# Antibody interface design against a DUF2793 domain-containing protein

The target is a DUF2793 domain-containing protein from the Rhizobium/Agrobacterium group.

Target sequence (residues cited without a prefix): MAFSGLHVVCAYAGASFMRDREQTVLGKVQWSESPATGVTTTNHAPPPLDETTGQPVFRIRTSSDAWVSVGPEPNATSGTRFLVPANIDFDIYVEAGDKLQWIST

Starting Fv (H: for heavy, L: for light, each chain numbered sequentially): VH: QVQLVQSGAEVKKPGASVKVSCKASGYTFTNSYIHWVRQAPGQGLEWMGYIYPEYSVPKYNEKFKGKATMTSDTSASTAYMELSSLRSDDTAVYYCARSTNKSWALDYWGQGTTVTVSS VL: DIVMTQSPSTLSASVGDRVTITCKASQSVSSYRAWYQQKPGKAPKLLISDTTKLQSGVPSRFSGSGSGTEFTLTISSLQPDDFATYFCQQDYRGLTTFGQGTKLEIK

The two are predicted to dock like this:
Amino acid sequence: MAFSGLHVVCAYAGASFMRDREQTVLGKVQWSESPATGVTTTNHAPPPLDETTGQPVFRIRTSSDAWVSVGPEPNATSGTRFLVPANIDFDIYVEAGDKLQWIST
Amino acid sequence: QVQLVQSGAEVKKPGASVKVSCKASGYTFTNSYIHWVRQAPGQGLEWMGYIYPEYSVPKYNEKFKGKATMTSDTSASTAYMELSSLRSDDTAVYYCARSTNKSWALDYWGQGTTVTVSS
Amino acid sequence: DIVMTQSPSTLSASVGDRVTITCKASQSVSSYRAWYQQKPGKAPKLLISDTTKLQSGVPSRFSGSGSGTEFTLTISSLQPDDFATYFCQQDYRGLTTFGQGTKLEIK
């Protein structure tokens, strides 16, 4: 079946030596989720492993352009949000307790 | 069944230290936290902090920084809390409790460990 | 730091009464709100998570509601087993705060 909607993976950013390469390599995957449009994820991000490394990341993939909101109470309809273009891996650093909500553009 | 079993009661003199254990069973440590909560005699609940056991990552209530040290041993499925420089006002029941990545609510609690500090 | 103010601190009620306990947070908050019941000599028991989610095995006479800085626990028809101390909880990014407690006593 063709992918449709939004898929989010929560993982840790890669090893500290990777920071000079400007590449995100996902570490230990914690969870993944495909919330329906307008629905907030059930899972939230874990704490960072330390101050400078092991930051949690959401990797976001959508089948169409989407408004995405990330935070402890995300609201993609009326809150602070950003555009995620269709069919790319979009990575964002997150904080402990962050969840995700999205709507179609 | 999820179970949190704590070490037994402790009687200590002022200035000593104590280490309370909390052994978890019936679930995996992935996506989970062990919190520590104290309750002084006749008082309410006071959150002390948590540890994220997979990576031994603690977070402390500011009030308890320097007083409490939270650690874990994932091979033994056990979390620990050490209290240093005990004073009589550290006399309390200390609970461990679990939360997951689905909620910060504390869904399973240990039986509590009574620590008594008397001169 | 979030300060939680729970009211009332003591509540006297009769079997069959409808009771409401309120918690008010000092700062903007998240949906991570919970309610606990504690009986003497026992660990607290989770009743409500995430403001409104009733935990398995908890009677339907318990309900939670609220938004913003204020949230409530309601017992629609008080039963003898409900006389206990109740605590609210709020969390922000892993920083947990409890209310000071409400002792629910038989009238």

Every structure and binding outcome here comes from computation, with no experimental measurement behind it.

## Heavy-chain aromatics and the light-chain arginine

Trial 1, H:N31H/H:Y52W/L:R93M, is predicted to weaken binding sharply. In the starting design, H:N31 hydrogen-bonds to the Q30 backbone, H:Y52 bonds to Q30 and rests on P46 and P47, and L:R93 forms salt bridges with E95 and D98. The variant cannot be placed reliably on the target. Losing the arginine's charge or enlarging the ring could be responsible, but the mutations cannot be judged separately.

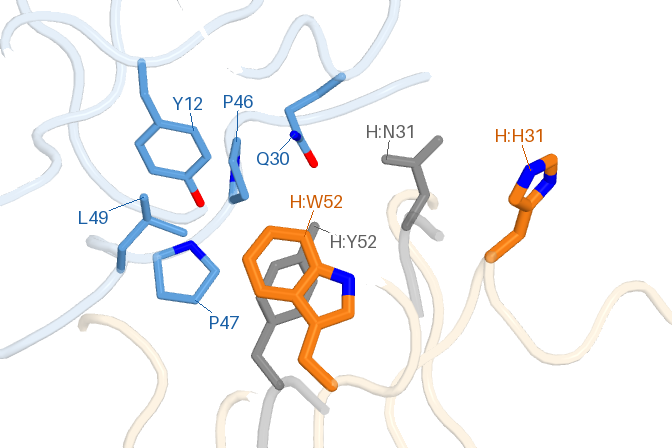
H:Y52W and H:N31H near Q30, P46 and P47, with old side chains in gray, new ones in orange and target residues in blue. In every panel, a dashed line is a polar contact in that particular model; some don't hold up in repeat predictions, and the text doesn't count them.

In trial 2, H:Y52S comes out behind the starting design in the prediction. Serine keeps a hydroxyl but is probably too short to reach Q30 or cover P46 and P47, whose rings pair well with an aromatic face. Its actual contacts are unknown, since the modelled pose is uncertain.

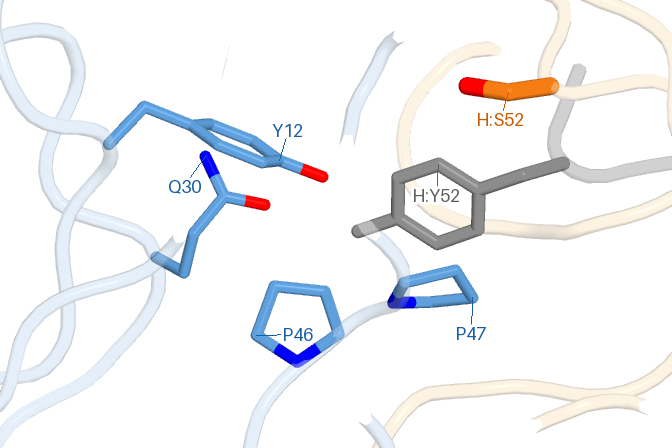
H:Y52S with target residues Y12, Q30, P46 and P47.

Trial 3 introduces H:Y33V/L:V29R, and the modelled interface deteriorates severely, leaving no dependable pose. Beforehand, H:Y33 lies against P47, while L:V29 only grazes E73. Removing another ring from the target's proline stretch is a plausible cause, though the long, charged arginine may contribute.

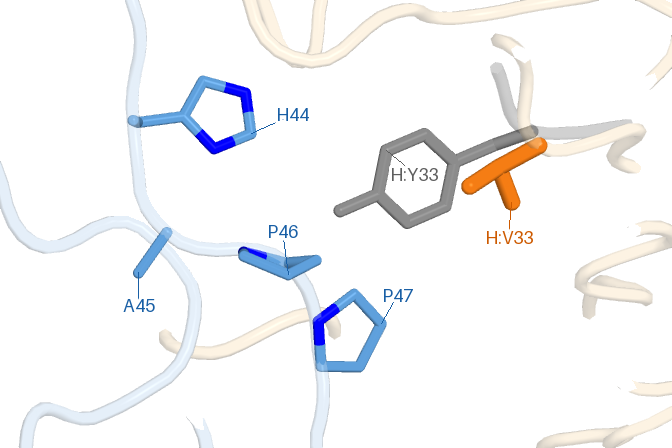
H:Y33V beside the target stretch from H44 to P47.

Trial 4, H:W104F, is predicted to strengthen binding. This CDR-H3 phenylalanine sits against H44 and G97, as the tryptophan does. Around it, H:Y33 gains a hydrogen bond to H44, H:N101 gains one to N43, and H:K102 settles against N43, although L:R93 loses its bond to the A96 backbone. The smaller ring may let its neighbours approach more closely. This variant becomes the working design.

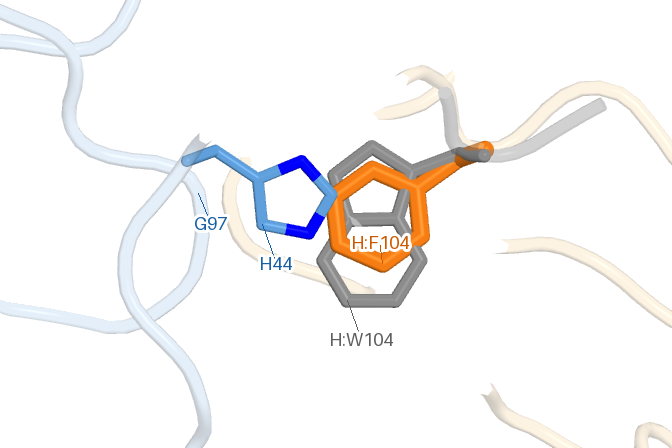
H:W104F with target residues H44 and G97.

With L:Y32V/L:R93K, trial 5 falls far behind the working design in the prediction. L:Y32 hydrogen-bonds to H44, whereas valine makes no lasting contact. Lysine retains the salt bridge to E95 but gives up D98 and the packing against P72. Arginine's broad guanidinium group seems better able to span the acidic pair, though the lost tyrosine may share the blame.

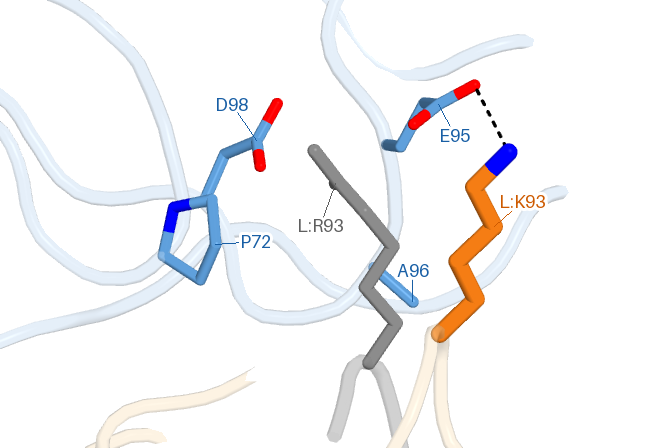
L:R93K with target residues P72, E95, A96 and D98.

## CDR-H3 and the target loop around H44

Trial 6, H:K102N/H:F104D, is predicted to be strongly deleterious. It replaces a lysine that lies along T42 and N43 and the ring that covers H44 and G97, and no credible pose remains. Aspartate offers little nonpolar surface and is costly to bury, which may matter here, but its effect is not isolated.

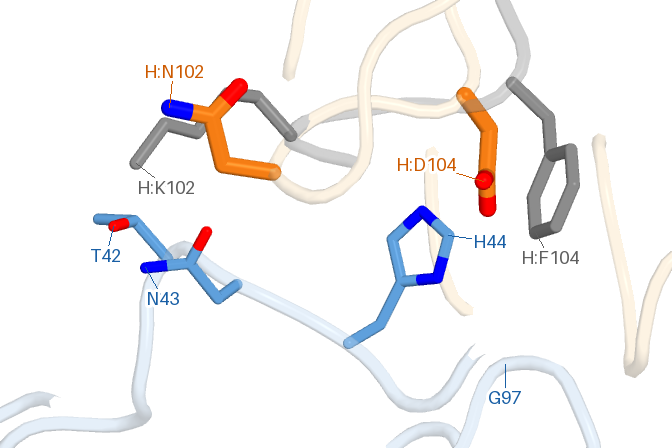
H:K102N and H:F104D near T42, N43, H44 and G97.

In trial 7, H:N101G/L:Y92F is predicted to weaken binding greatly. H:N101 hydrogen-bonds to N43 and, through its backbone, to H44, while L:Y92 leans on P72. The variant's placement is uncertain. Glycine could in principle keep the backbone bonds, but its flexibility may loosen the loop that presents them. A cost from removing the L:Y92 hydroxyl cannot be excluded.

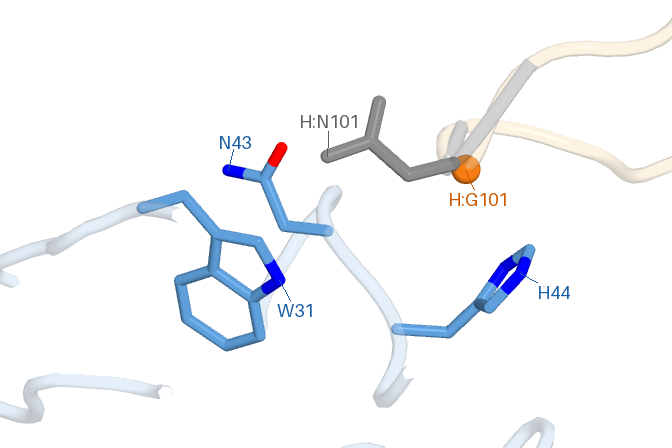
H:N101G, overlaid on the earlier design's pose, with W31, N43 and H44.

Trial 8 combines H:N101L/H:K102S/L:T96L, and the modelled interface improves. Leucine drops the hydrogen bond to N43 but preserves the backbone bonds to H44, suggesting that the main chain matters most at H:101. H:S102 stays against T42 and adds a backbone bond to K99, while L:96 has no persistent target contact in either form.

CDR-L1 also rearranges: L:S31 gains a bond to E73, L:Y32 switches its bond from H44 to the P72 backbone, and L:R33 loses a salt bridge with E73. No single mutation can take the credit, and all three enter the working design.

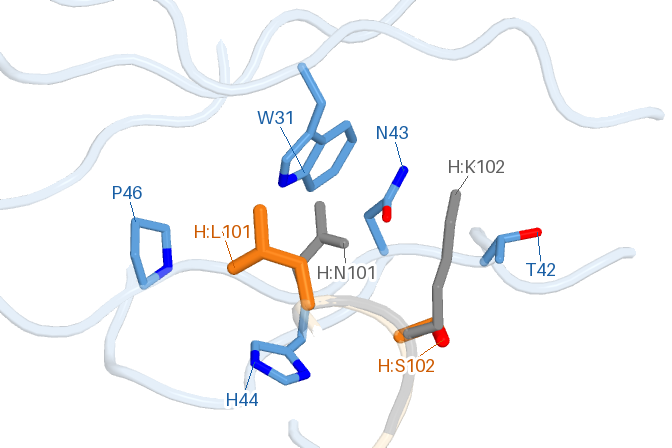
H:N101L and H:K102S with W31, T42, N43, H44 and P46.

## The rim and the residues behind the contacts

Trial 9, H:S32D/H:I34A, comes out behind in the prediction. Neither position holds a target contact before or after, yet the recently gained hydrogen bonds from H:S102, L:S31 and L:Y32 disappear as other light-chain contacts form. The effect is presumably indirect, with the new charge or the smaller hydrophobic side chain altering how the loops are supported.

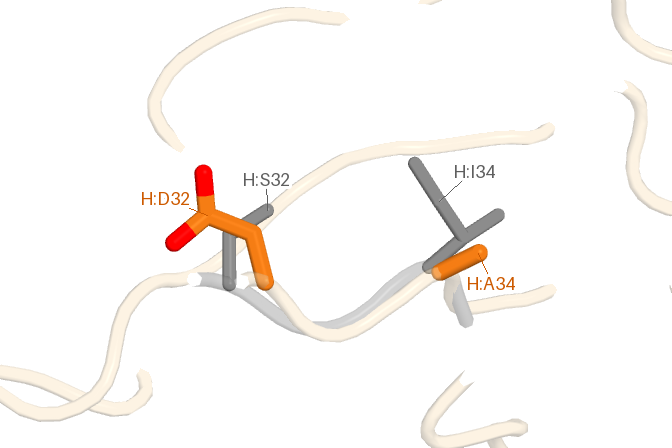
H:S32D and H:I34A, with no target residue close enough to draw.

L:T52S, in trial 10, is predicted to be neutral. Neither threonine nor serine engages the target steadily from this CDR-L2 position, so removing a methyl group has little apparent consequence. The working design keeps threonine.

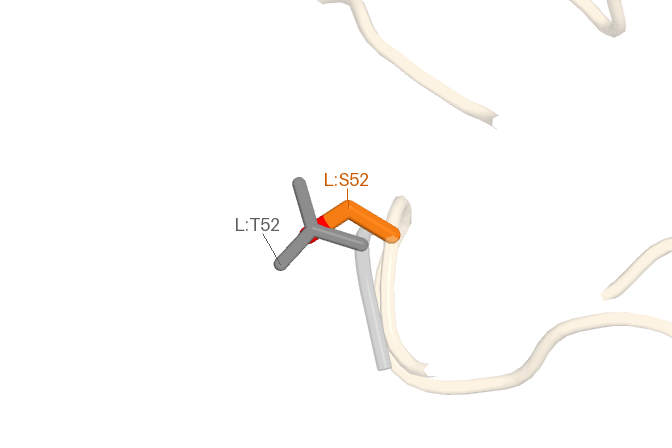
L:T52S, with no target residue within drawing range.

Trial 11 reverses a CDR-H2 charge with H:E54K and is predicted to weaken binding markedly. Glutamate only brushes Q30, and lysine only brushes V29 and Q30, so direct contacts do not explain the result. H:E54 does pair with K28 in the starting design, which makes repulsion from that target lysine a possibility.

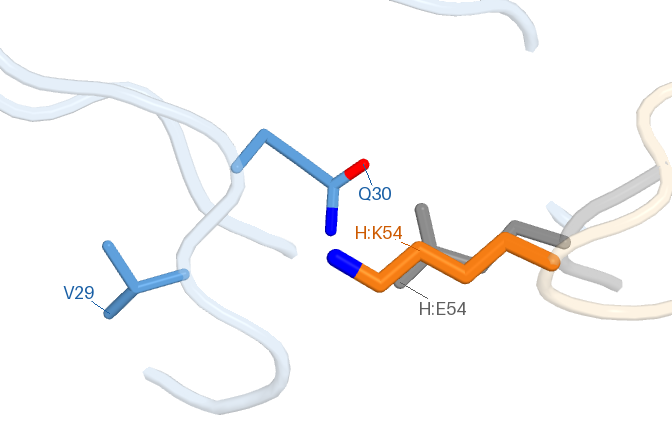
H:E54K beside target residues V29 and Q30.

In trial 12, H:A105T/H:L106P comes out ahead in the prediction. Neither CDR-H3 position makes a sustained target contact before or after. However, the adjacent H:F104 gains packing against A96 and G97, and H:Y50 now meets P47. Proline restricts the backbone and threonine is branched close to it, so together they may hold the loop in a more suitable shape. Both are carried into the working design.

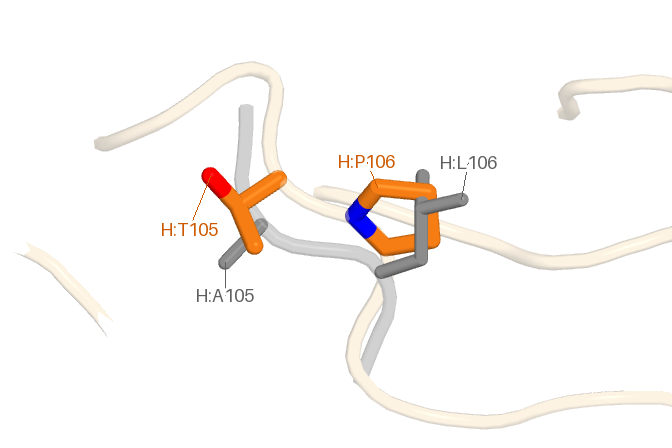
H:A105T and H:L106P, with no target residue near enough to show.

## CDR-H2, CDR-H3 and the light-chain contacts

Trial 13, H:I34A/H:Y55G/L:R93G, is predicted to be deleterious. Glycine at L:93 forfeits the salt bridges to E95 and D98, the packing against P72 and a regained bond to the A96 backbone. At H:55, contacts with Y12, K28, Q30 and L49 shrink to a faint touch on L49, while H:34 stays out of contact. New links from H:E54 to K28 and from H:S56 to L49 may partly compensate.

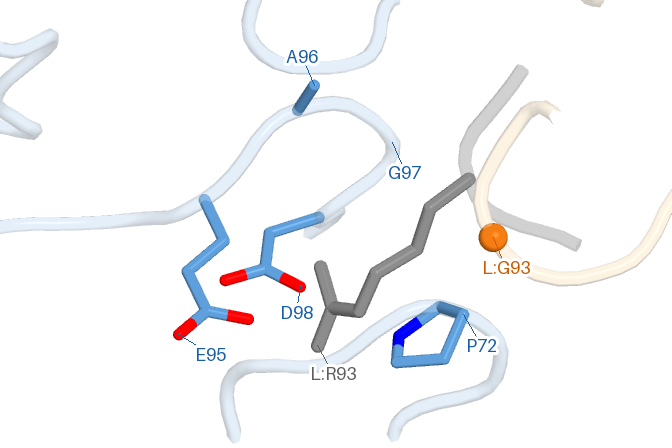
L:R93G with P72 and the target stretch from E95 to D98.

Trial 14 restores three starting residues through H:L101N/H:S102K/H:F104W, and the modelled interface deteriorates sharply. Asparagine recovers its bond to N43, but lysine barely reaches the target and lacks the backbone bond to K99, and tryptophan misses A96. The H:Y33 bond to H44 and the H:Y50 contact with P47 also go. Consistent with trials 4 and 8, bulkier residues at H:102 and H:104 may keep the loop from seating closely.

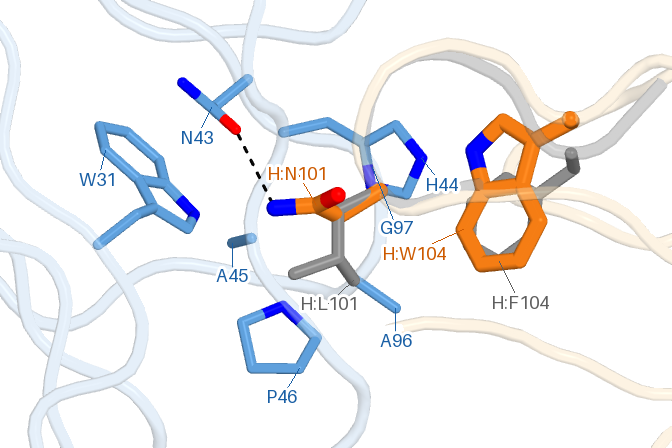
H:L101N and H:F104W with target residues including N43, H44, A96 and G97.

H:E54Y/H:T100L/H:S102L puts trial 15 far behind in the prediction, without a trustworthy pose. In the working design, H:E54 and H:T100 merely skim Q30 and H44, respectively, while H:S102 fits against T42 and bonds to K99. The leucines may crowd the target loop, and losing the negative charge at H:54 may add to the cost.

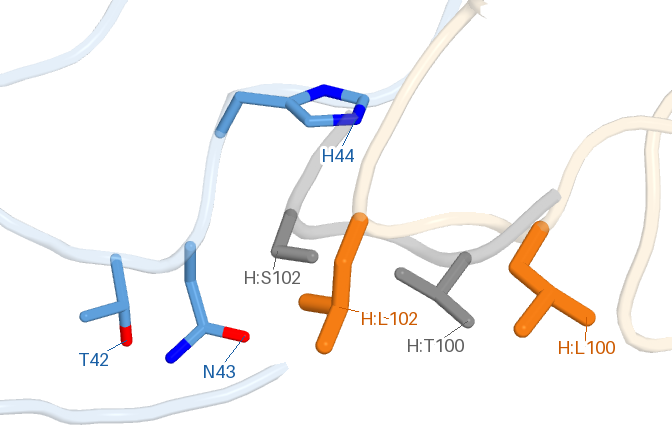
H:S102L and H:T100L beside T42, N43 and H44.

Trial 16, H:V57A/H:F104N/L:Y32S, is predicted to weaken binding severely. Each mutation removes nonpolar surface from a different patch: H:V57 covers P47 and L49, H:F104 covers H44, A96 and G97, and L:Y32 covers P72 and E73. The variant has no well-defined placement, plausibly because so much packing is withdrawn at once.

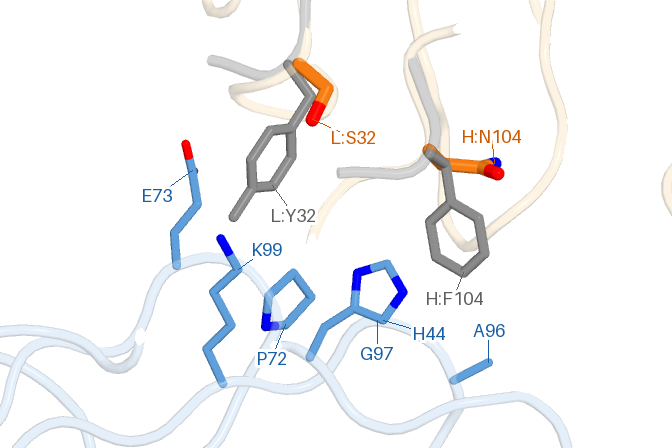
H:F104N and L:Y32S, overlaid on the earlier design's pose, near H44, P72, E73, A96 and G97.

In trial 17, H:Y55A comes out about level with the working design in the prediction. Alanine keeps L49 but loses Y12, K28 and the hydrogen bond to Q30. Meanwhile, H:V57 trades P47 for D50 and H:L101 gains packing against N43 and P46, which may offset the loss. This tolerance hints that the setback in trial 13 owes more to its other mutations, although glycine and alanine need not behave alike. The working design retains tyrosine.

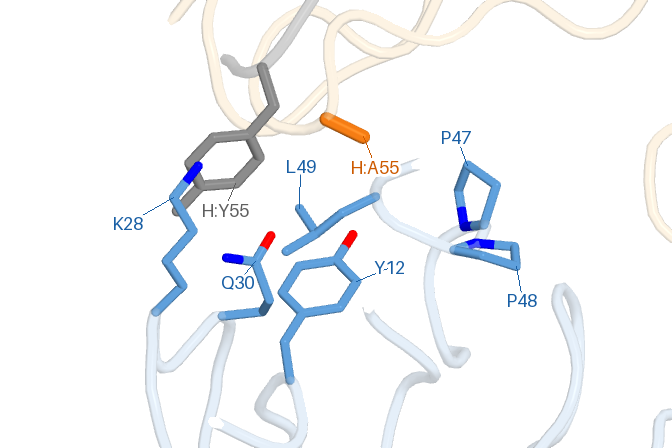
H:Y55A with Y12, K28, Q30 and the target stretch from P47 to L49.

Trial 18, H:Y52R, is predicted to be strongly deleterious. Arginine maintains a hydrogen bond to Q30 and adds one to Y12, but abandons the packing against P46 and P47. Elsewhere, H:V57 leaves P47 and H:S102 leaves T42. Together with the serine result, this suggests that polar contacts cannot replace the ring's fit on the prolines. The mutation is not kept.

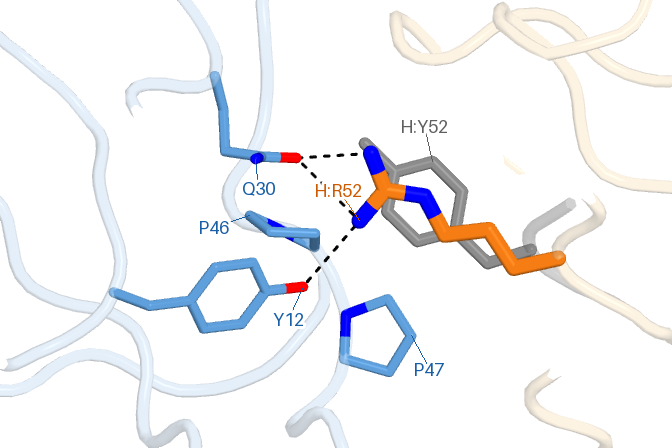
H:Y52R with target residues Y12, Q30, P46 and P47.

## The whole interface

The best design is that of trial 12, which carries H:N101L/H:K102S/H:W104F/H:A105T/H:L106P/L:T96L. It comes out far ahead of the start in the prediction, and its interface is modelled with confidence.

Final sequence: VH: QVQLVQSGAEVKKPGASVKVSCKASGYTFTNSYIHWVRQAPGQGLEWMGYIYPEYSVPKYNEKFKGKATMTSDTSASTAYMELSSLRSDDTAVYYCARSTLSSFTPDYWGQGTTVTVSS VL: DIVMTQSPSTLSASVGDRVTITCKASQSVSSYRAWYQQKPGKAPKLLISDTTKLQSGVPSRFSGSGSGTEFTLTISSLQPDDFATYFCQQDYRGLLTFGQGTKLEIK

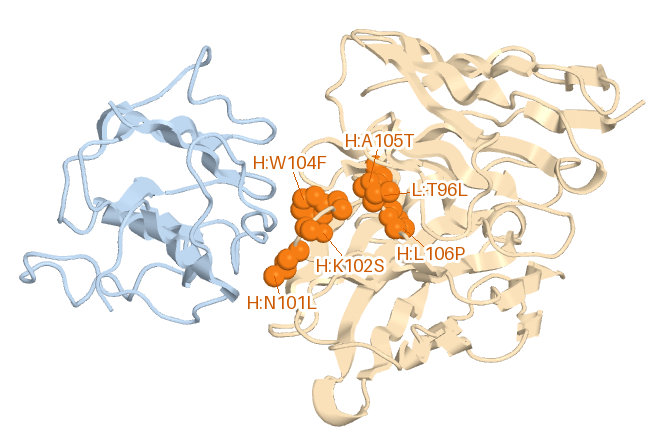
The final complex, with the target in pale blue, the binder in pale orange and side chains that differ from the start as orange spheres.

The predictions favor aromatic packing along the target loop from H44 to P47. Tyrosine at H:52 has the clearest support, with H:Y33 and H:Y50 alongside it and H:V57 extending the nonpolar surface to L49. At H:104, phenylalanine is preferred to tryptophan against H44 and G97.

Elsewhere in CDR-H3, they favor a backbone positioned to bond with H44 and K99. Leucine at H:101, a small serine at H:102, and threonine and proline at H:105 and H:106 suit this arrangement, although the evidence comes from combined mutations. On the light chain, the favored design has arginine at L:93 spanning E95 and D98, and hydroxyl-bearing L:S31 and L:Y32 meeting E73 and P72.

The changes most clearly disfavored are serine or arginine at H:52 and lysine at H:54. Combined trials also argue against glycine at H:101, small polar residues at H:104, bulky ones at H:102, and trimming H:Y33, H:I34, L:Y32 or L:R93. By contrast, H:55 accepts alanine and L:52 accepts serine with little predicted change, making them the positions with the clearest room for variation.